Designing a minibinder against a bacterial ABM domain-containing protein

The target, an ABM domain-containing protein: MNNIGLLARIEAKPEYADDIARMLTEALRLAEEEKGTVTWFAFREDATTFGVFDTFENDEDRTEHLRGRIAAALTDAADTMLASAPDIRPVDLLAVKLP

The starting 80-residue binder: MELELLEVEVDYEYGQLILTFEADDGTIYYVIARDGGRWARFFSRDNPRPIWFRAKPVDIDNVTDDDVEYLKEKLAELLA

Backbone model:
């Protein structure tokens, strides 16, 4: 079974960087409500650069995530708080180690 | 490019309009607009890499044929 994922890059405007950090922290609850989202990691790479990495068992679950509330929140954020539109790319997982 | 509307879905819980189109090459596209928002996104079933674009706001409580046609034309424009 091939595992698949999404890798997102999120660039915040400097004056909104802490707001984006808070939004991503709070989005954990939304990810937990998504039965098809197997793993979900939000991270801060530097002051204004953030990422999300998440995994799914199949294309339908990934599509549902992309139609979901987290993508909606990023859409709202793009209007005022982001320096650019989010960059979200599909990935195939070549190897996986989980606890 | 010719786009056929397959489905109109209003998601009241998330506050968004979801349109499903089939292109003449068989590709399935989703176009998703936030209630009252000025950004929308699209992606295809075969290439789930969303692209955000500026769009006129929609009212999900009153989705019109003009709203659907506008988003269809925006998608066609972005795919050209």
């Amino acid at each position: 079974m091939n595992n698949i994922g999404l890798l997102a890059r999120i660039e915040a405007k400097p004056e909104y960087a802490d707001d984006i950090a808070r939004m991503l922290t709070e989005a954990l609850r939304l990810a937990e409500e998504e039965k098809g989202t197997v793993t979900w990691f939000a991270f801060r790479e530097d002051a204004t650069t953030f990422g999300v990495f998440d995994t799914f068992e199949n294309d339908e679950d990934r599509t549902e995530h992309l139609r979901g509330r987290i993508a909606a929140a990023l859409t709202d954020a793009a209007d005022t708080m982001l320096a650019s539109a989010p960059d979200i790319r599909p990935v195939d997982l070549l190897a996986v180690k989980l606890p | 490019m010719e786009l056929e509307l397959l489905e109109v879905e209003v998601d009241y819980e998330y506050g968004q309009l979801i349109l499903t189109f089939e292109a003449d090459d068989g590709t399935i596209y989703y176009v998703i607009a936030r209630d009252g928002g000025r950004w929308a996104r699209f992606f295809s079933r075969d290439n789930p890499r969303p692209i955000w674009f500026r769009a006129k706001p929609v009212d999900i409580d009153n989705v019109t044929d003009d709203d659907v046609e506008y988003l269809k034309e925006k998608l066609a424009e972005l795919l050209a």

The binder's strands and loops lie against a mostly helical site. The target offers positive charge at Arg62, Arg67 and Arg69, negative charge at Asp76 and Asp79, and a largely nonpolar surface formed by Leu66, Thr75, Ala85, Pro86, Ile88 and Pro90. All structures and binding outcomes here come from computational prediction, with nothing measured. Each variant changes the running best, initially the starting binder, and replaces it only by scoring above it.

What does lysine in place of binder Arg41 do? Predicted affinity falls sharply. Lysine keeps the hydrogen bond to the backbone of target Leu66 but loses arginine's contact with Ala71 and hydrogen bond to Thr75. Binder Trp52 also stops packing against Thr75, suggesting that engaging this threonine matters.

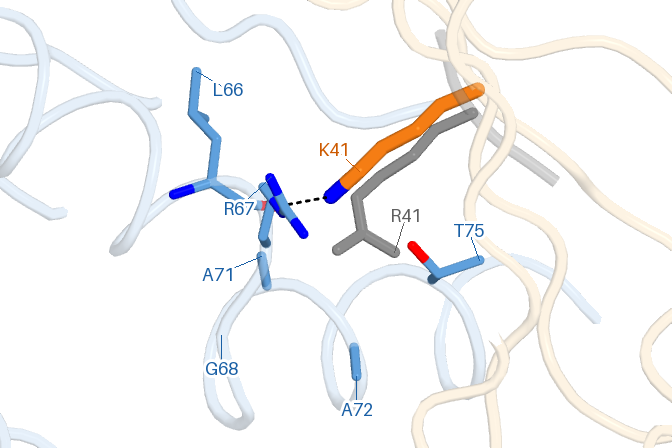
Lysine (orange) in place of Arg41 (gray), with target residues including Leu66, Ala71 and Thr75 in blue. Throughout, dashed lines are the polar contacts of just the one model drawn; some don't hold up in repeat predictions, and the text doesn't count them.

How does phenylalanine in place of Trp52 fare? It scores above the start and becomes the running best. The smaller ring gives up a hydrogen bond to target Thr75, still lies against Thr75, Pro86 and Ile88, and adds Ala85. It probably fits this nonpolar patch better.

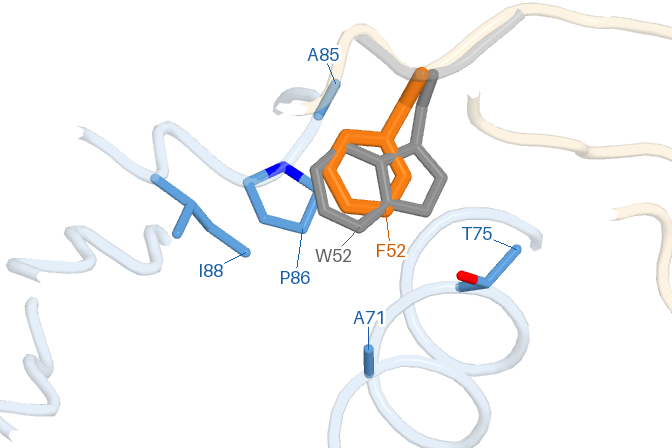
Phenylalanine in place of Trp52, near target Thr75, Ala85, Pro86 and Ile88.

What follows from aspartate in place of Tyr30, tyrosine in place of Arg41, asparagine in place of Asp46 and glycine in place of Pro48? Predicted affinity rises, and all four carry forward. Asp30 trades contact with target Thr63 for a salt bridge to Arg67, while Tyr41 keeps the Leu66 backbone bond and rests against Thr75. Asn46 and Gly48 only graze the target. The new charge pair may help, but no change is isolated.

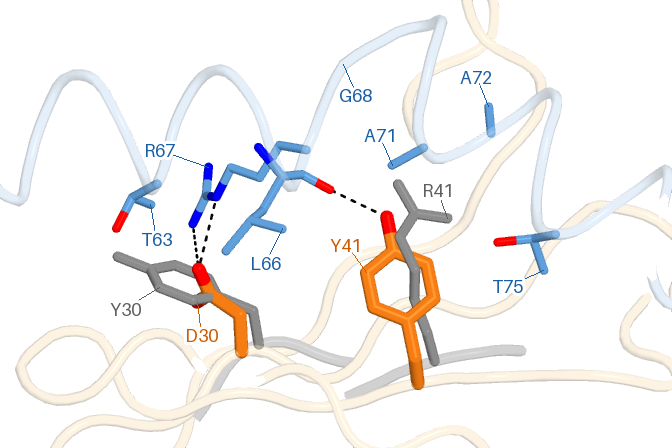
Tyrosine in place of Arg41 and aspartate in place of Tyr30, near target Leu66, Arg67 and Thr75.

What about tryptophan in place of Thr20, tyrosine in place of Asp30 and glutamine in place of Phe43? This variant scores far below the running best. The salt bridge from position 30 to target Arg67 disappears, and polar glutamine gives up most of phenylalanine's packing against Thr63 and Leu66. Trp20 adds almost no contact in return.

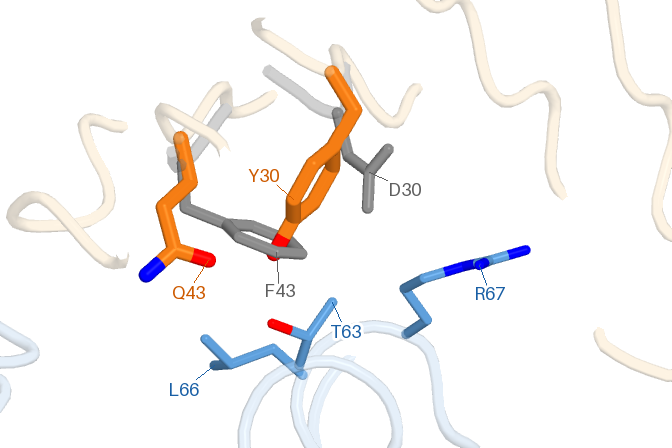
Tyrosine in place of Asp30 and glutamine in place of Phe43, near target Thr63, Leu66 and Arg67.

How does the binder respond to proline in place of Asp30, lysine in place of Arg34, glutamate in place of Arg45 and aspartate in place of Asn46? Predicted affinity falls steeply. Positions 30 and 34 lose their salt bridges to target Arg67 and Asp76, respectively. Proline, lacking a backbone amide hydrogen, may also disturb its strand.

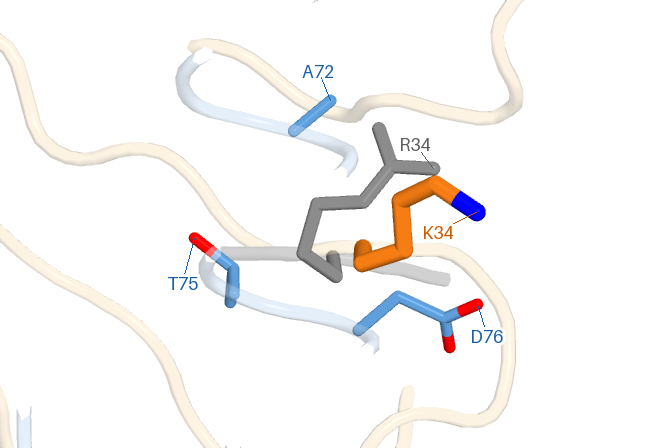
Lysine in place of Arg34, near target Ala72, Thr75 and Asp76.

What happens with tyrosine in place of both Gly48 and Phe52? Predicted affinity holds about level. Tyr48 spreads across target Asp59, Arg62, Thr63, Leu66 and Pro90, while Tyr52 loses touch with Ile88. The effects may cancel, or both may be small.

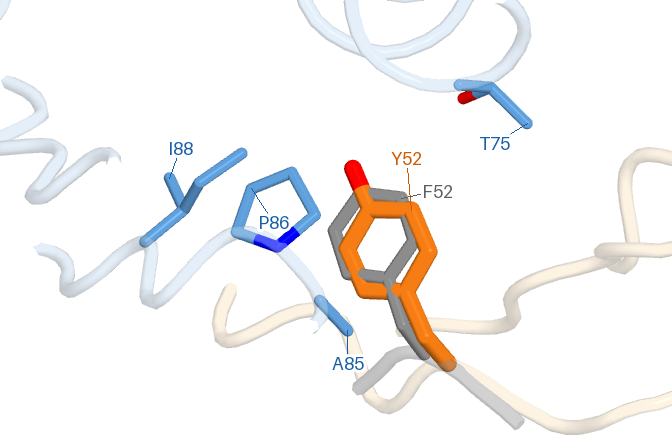
Tyrosine in place of Phe52, near target Thr75, Ala85, Pro86 and Ile88.

What comes of valine in place of both Ile18 and Phe43, with lysine in place of Arg34? The variant scores far below the running best. The original side chains meet target Arg67, Leu66 and Asp76, among others. Shortening them may remove needed support, but the modelled complex is too uncertain to show new contacts.

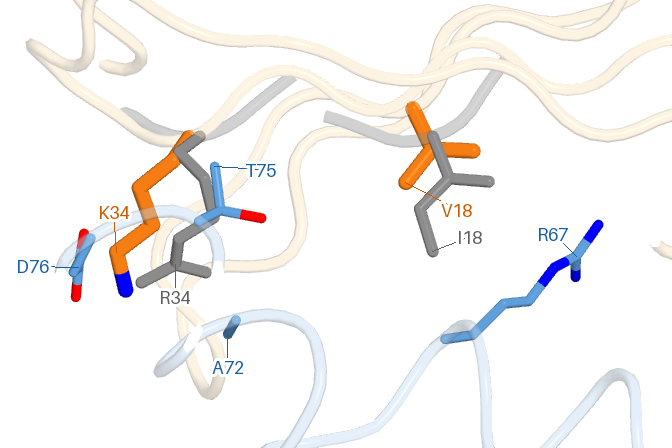
Lysine in place of Arg34 and valine in place of Ile18, with target Arg67, Ala72, Thr75 and Asp76.

What is the effect of leucine in place of Trp39? Predicted affinity is essentially unchanged. Leucine gives up tryptophan's hydrogen bond to the backbone of target Ala78 and most of its packing. Binder Arg38 and Arg54 gain salt bridges to target Asp79, which may compensate.

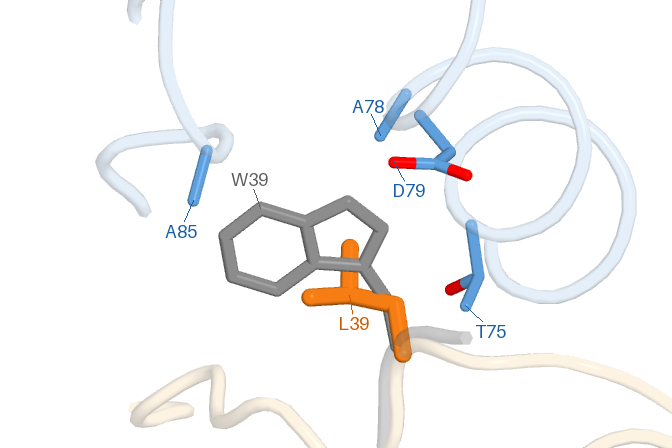
Leucine in place of Trp39, near target Ala78, Asp79 and Ala85.

How do aspartate in place of Asn46 and valine in place of Pro50 fare? Predicted affinity rises, making this the running best. Valine preserves the packing against target Leu66 and Ile88 and adds a backbone-to-backbone hydrogen bond with Ile88. Unlike proline, it has an amide hydrogen to donate, a plausible advantage, while position 46 remains marginal to the interface.

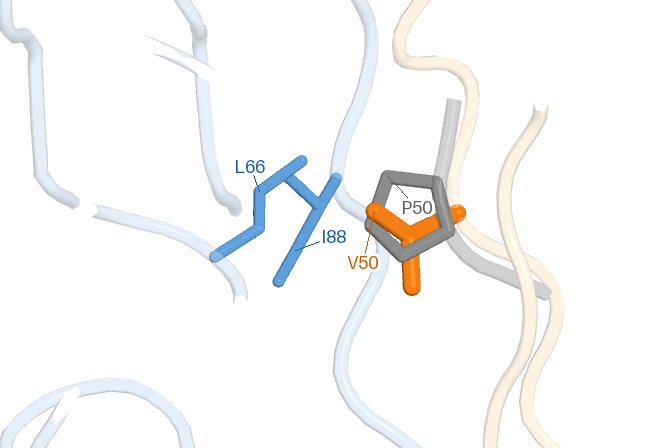
Valine in place of Pro50, near target Leu66 and Ile88.

What does glutamate in place of Arg49 do? It scores about level with the running best. Either side chain rests against target Pro90, so charge seems to matter little here.

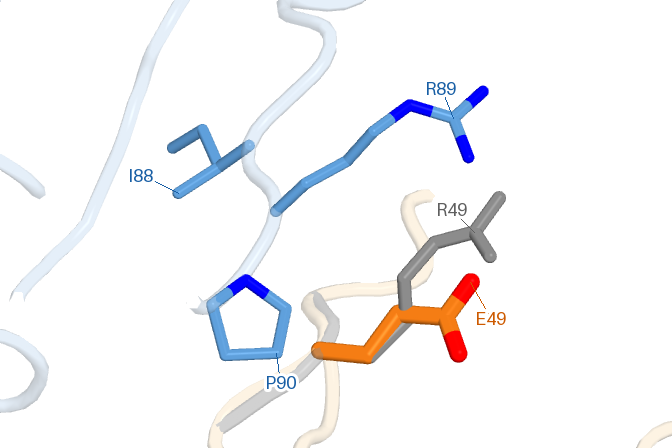
Glutamate in place of Arg49, near target Ile88, Arg89 and Pro90.

What about tyrosine in place of Ile18, histidine in place of Asn47, lysine in place of Arg49 and leucine in place of Val50? Predicted affinity falls. All four keep their contacts, and Tyr18 adds a hydrogen bond to the backbone of target Arg67. However, binder Tyr14 and Tyr41 lose packing against target Gly68 and Thr75, respectively, perhaps because bulkier residues shift the fit.

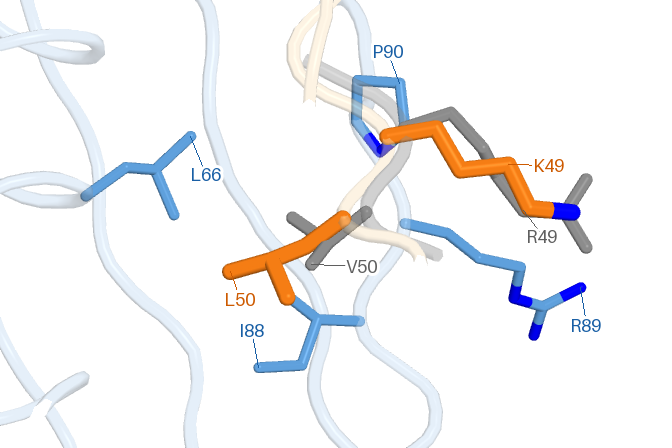
Leucine in place of Val50 and lysine in place of Arg49, near target Leu66, Ile88 and Pro90.

Where do leucine in place of Trp39, lysine in place of Arg45 and threonine in place of Asn47 leave the design? Predicted affinity stays about the same. Lys45 gains a salt bridge to target Glu60, and Thr47 keeps a backbone hydrogen bond to Arg62. Possibly offsetting the gain, tryptophan's contacts vanish and binder Glu9 loses its bridge to target Arg67.

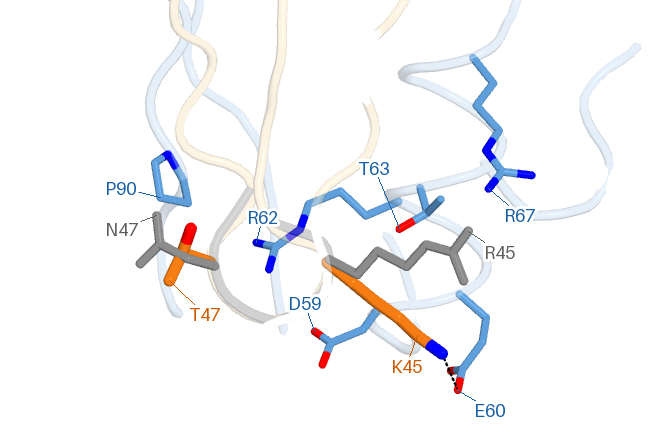
Lysine in place of Arg45 and threonine in place of Asn47, near target Glu60, Arg62 and Arg67.

How does tyrosine in place of Arg49 compare? It roughly ties with the running best. The ring touches target Arg89 as well as Pro90, but the added contact brings no clear predicted benefit.

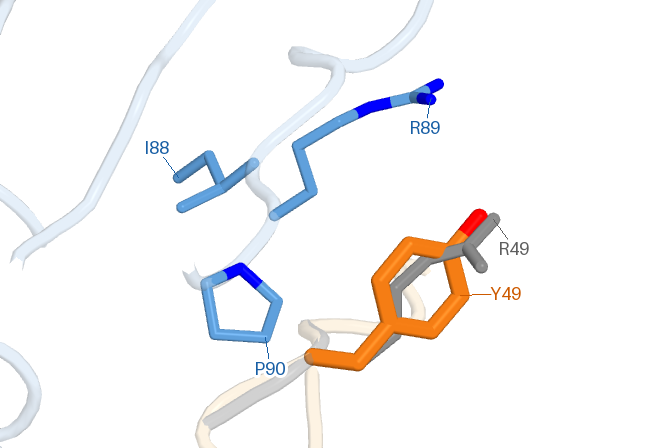
Tyrosine in place of Arg49, near target Arg89 and Pro90.

What happens with isoleucine in place of Phe52? Predicted affinity falls. Isoleucine reaches target Ala85 and Pro86 but misses Thr75 and Ile88, and binder Trp39 loses contact with Ala85. The patch appears to suit a broad ring better than a short, branched side chain.

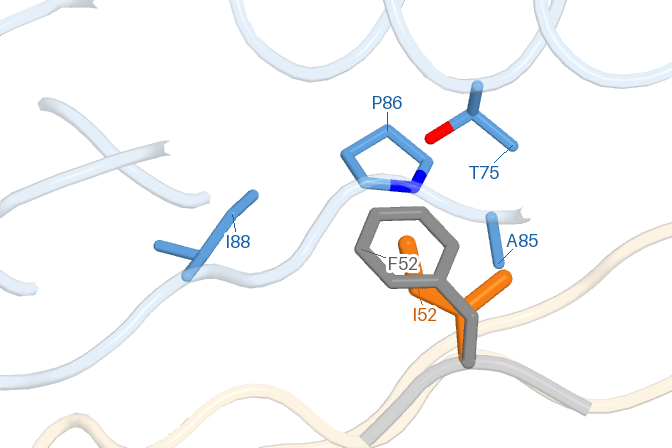
Isoleucine in place of Phe52, near target Thr75, Ala85, Pro86 and Ile88.

What follows from tyrosine in place of Asp30, lysine in place of Arg38, arginine in place of Tyr41 and proline in place of Gly48? The variant scores below the running best. Arg41 recovers its hydrogen bond to target Thr75, but position 30 loses its bridge to Arg67, and positions 38 and 47 lose hydrogen bonds to Asp79 and Arg62. Those losses probably outweigh the gain.

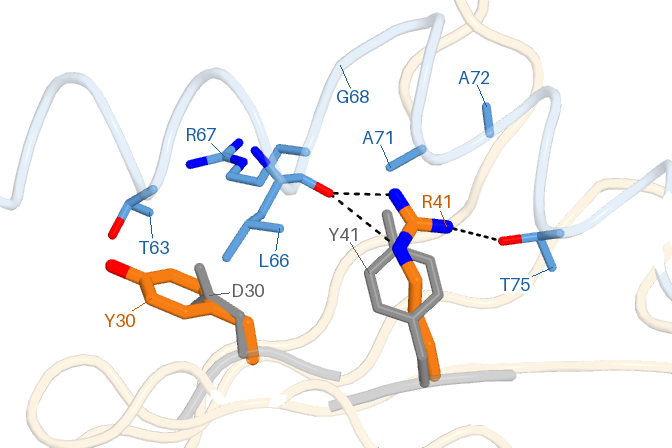
Arginine in place of Tyr41 and tyrosine in place of Asp30, near target Thr63, Leu66, Arg67 and Thr75.

What about tryptophan in place of Asp30, leucine in place of Arg34, serine in place of Trp39 and asparagine in place of Asp46? Predicted affinity falls. Ser39 and Asn46 form hydrogen bonds to target Asp79 and Asp59, but Trp30 and Leu34 offer only packing where there were salt bridges to Arg67 and Asp76. Charged partners seem to suit those target residues better.

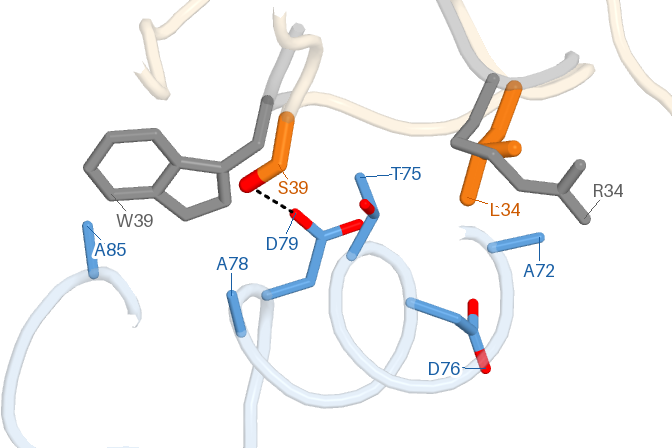
Serine in place of Trp39 and leucine in place of Arg34, near target Thr75, Asp76 and Asp79.

What comes of aspartate in place of Tyr14, threonine in place of Asn47 and glutamate in place of Arg49? This variant scores above the running best and replaces it. Asp14, in a loop, forms a salt bridge with target Arg69. Thr47 and Glu49 keep the earlier contacts, and the backbones of binder Arg45 and Asp46 gain hydrogen bonds to target Arg62, although Val50 loses its bond to Ile88. Both the charge pair and the added bonds may contribute.

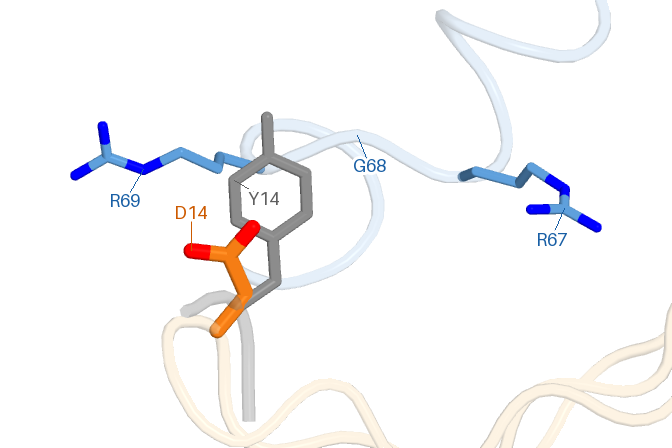
Aspartate in place of Tyr14, near target Arg67, Gly68 and Arg69.

How do phenylalanine in place of Ile32, lysine in place of Arg38, aspartate in place of Arg45 and proline in place of Gly48 fare? Predicted affinity falls sharply. Asp45 removes a positive charge near target Arg67 but makes no stable contact, and positions 45 and 46 lose their backbone bonds to Arg62. Phe32 still meets Arg67, while binder Gln16 and Phe43 let go of it. Any of these losses could matter.

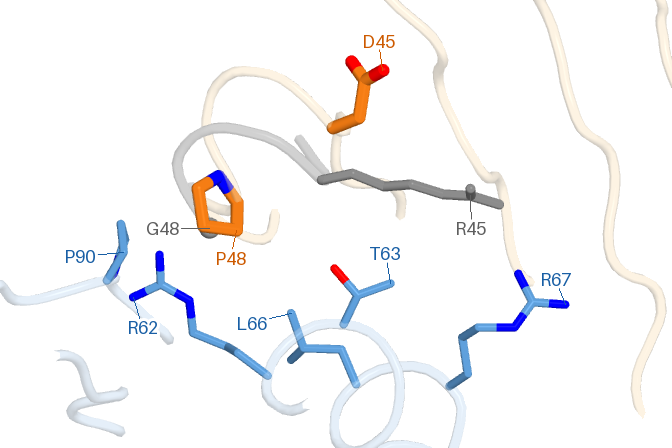
Proline in place of Gly48 and aspartate in place of Arg45, near target Arg62, Thr63, Arg67 and Pro90.

What happens with glutamate in place of both Asp30 and Arg45, asparagine in place of Thr47 and tryptophan in place of Phe52? The variant scores far below the running best. Glu30 preserves the bridge to target Arg67, but Glu45 only brushes the helix, and positions 45 and 46 again lose their bonds to Arg62. Trp52 exchanges packing against target Ile88 for a hydrogen bond to the Pro86 backbone. The loosened loop and larger ring are both plausible causes.

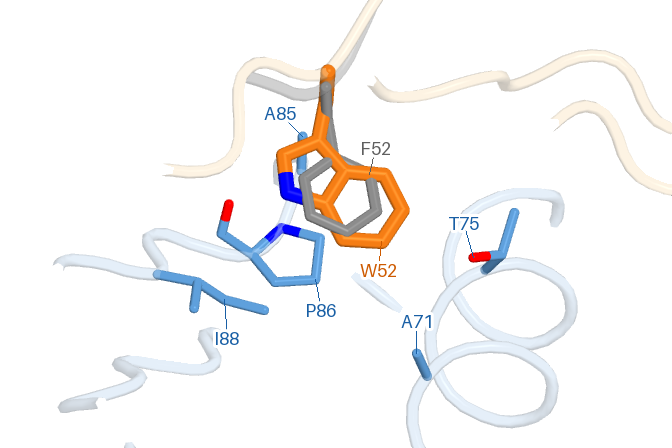
Tryptophan in place of Phe52, near target Thr75, Ala85, Pro86 and Ile88.

The best design overall carries Asp14, Asp30, Tyr41, Thr47, Gly48, Glu49, Val50 and Phe52, with position 46 back at its original aspartate. It scores far above the start, and its interface is confidently predicted.

Its sequence: MELELLEVEVDYEDGQLILTFEADDGTIYDVIARDGGRWAYFFSRDTGEVIFFRAKPVDIDNVTDDDVEYLKEKLAELLA

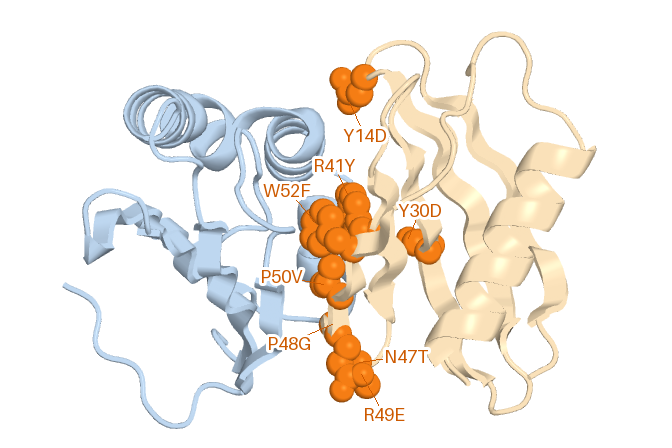
The final complex, with the target pale blue, the binder pale orange and side chains that differ from the start as orange spheres.

Against this target, the predictions favor nonpolar packing flanked by complementary charges. Binder Phe43 and Val50 cover target Leu66, and Phe52 spans the patch from Thr75 to Ile88. Single changes give the firmest evidence: phenylalanine is preferred to tryptophan or isoleucine at 52, and lysine is a poor substitute for arginine at 41. That position seems to need a side chain that reaches both the Leu66 backbone and Thr75, as arginine and tyrosine do.

The charge preferences are less certain because they come from combined changes. The predictions favor aspartates at binder positions 14 and 30, facing target Arg69 and Arg67, and arginine at 34, facing Asp76. The favored design also keeps Ile18 and Ile32 against Arg67, and the backbone of loop residues 45 to 47 bonded to Arg62. Position 49 tolerates varied side chains, and 39 accepts leucine. The changes to avoid, each seen only in combinations that lower predicted affinity, are an acidic residue at 45, a smaller residue at 43, and any that break the salt bridges at 30 or 34.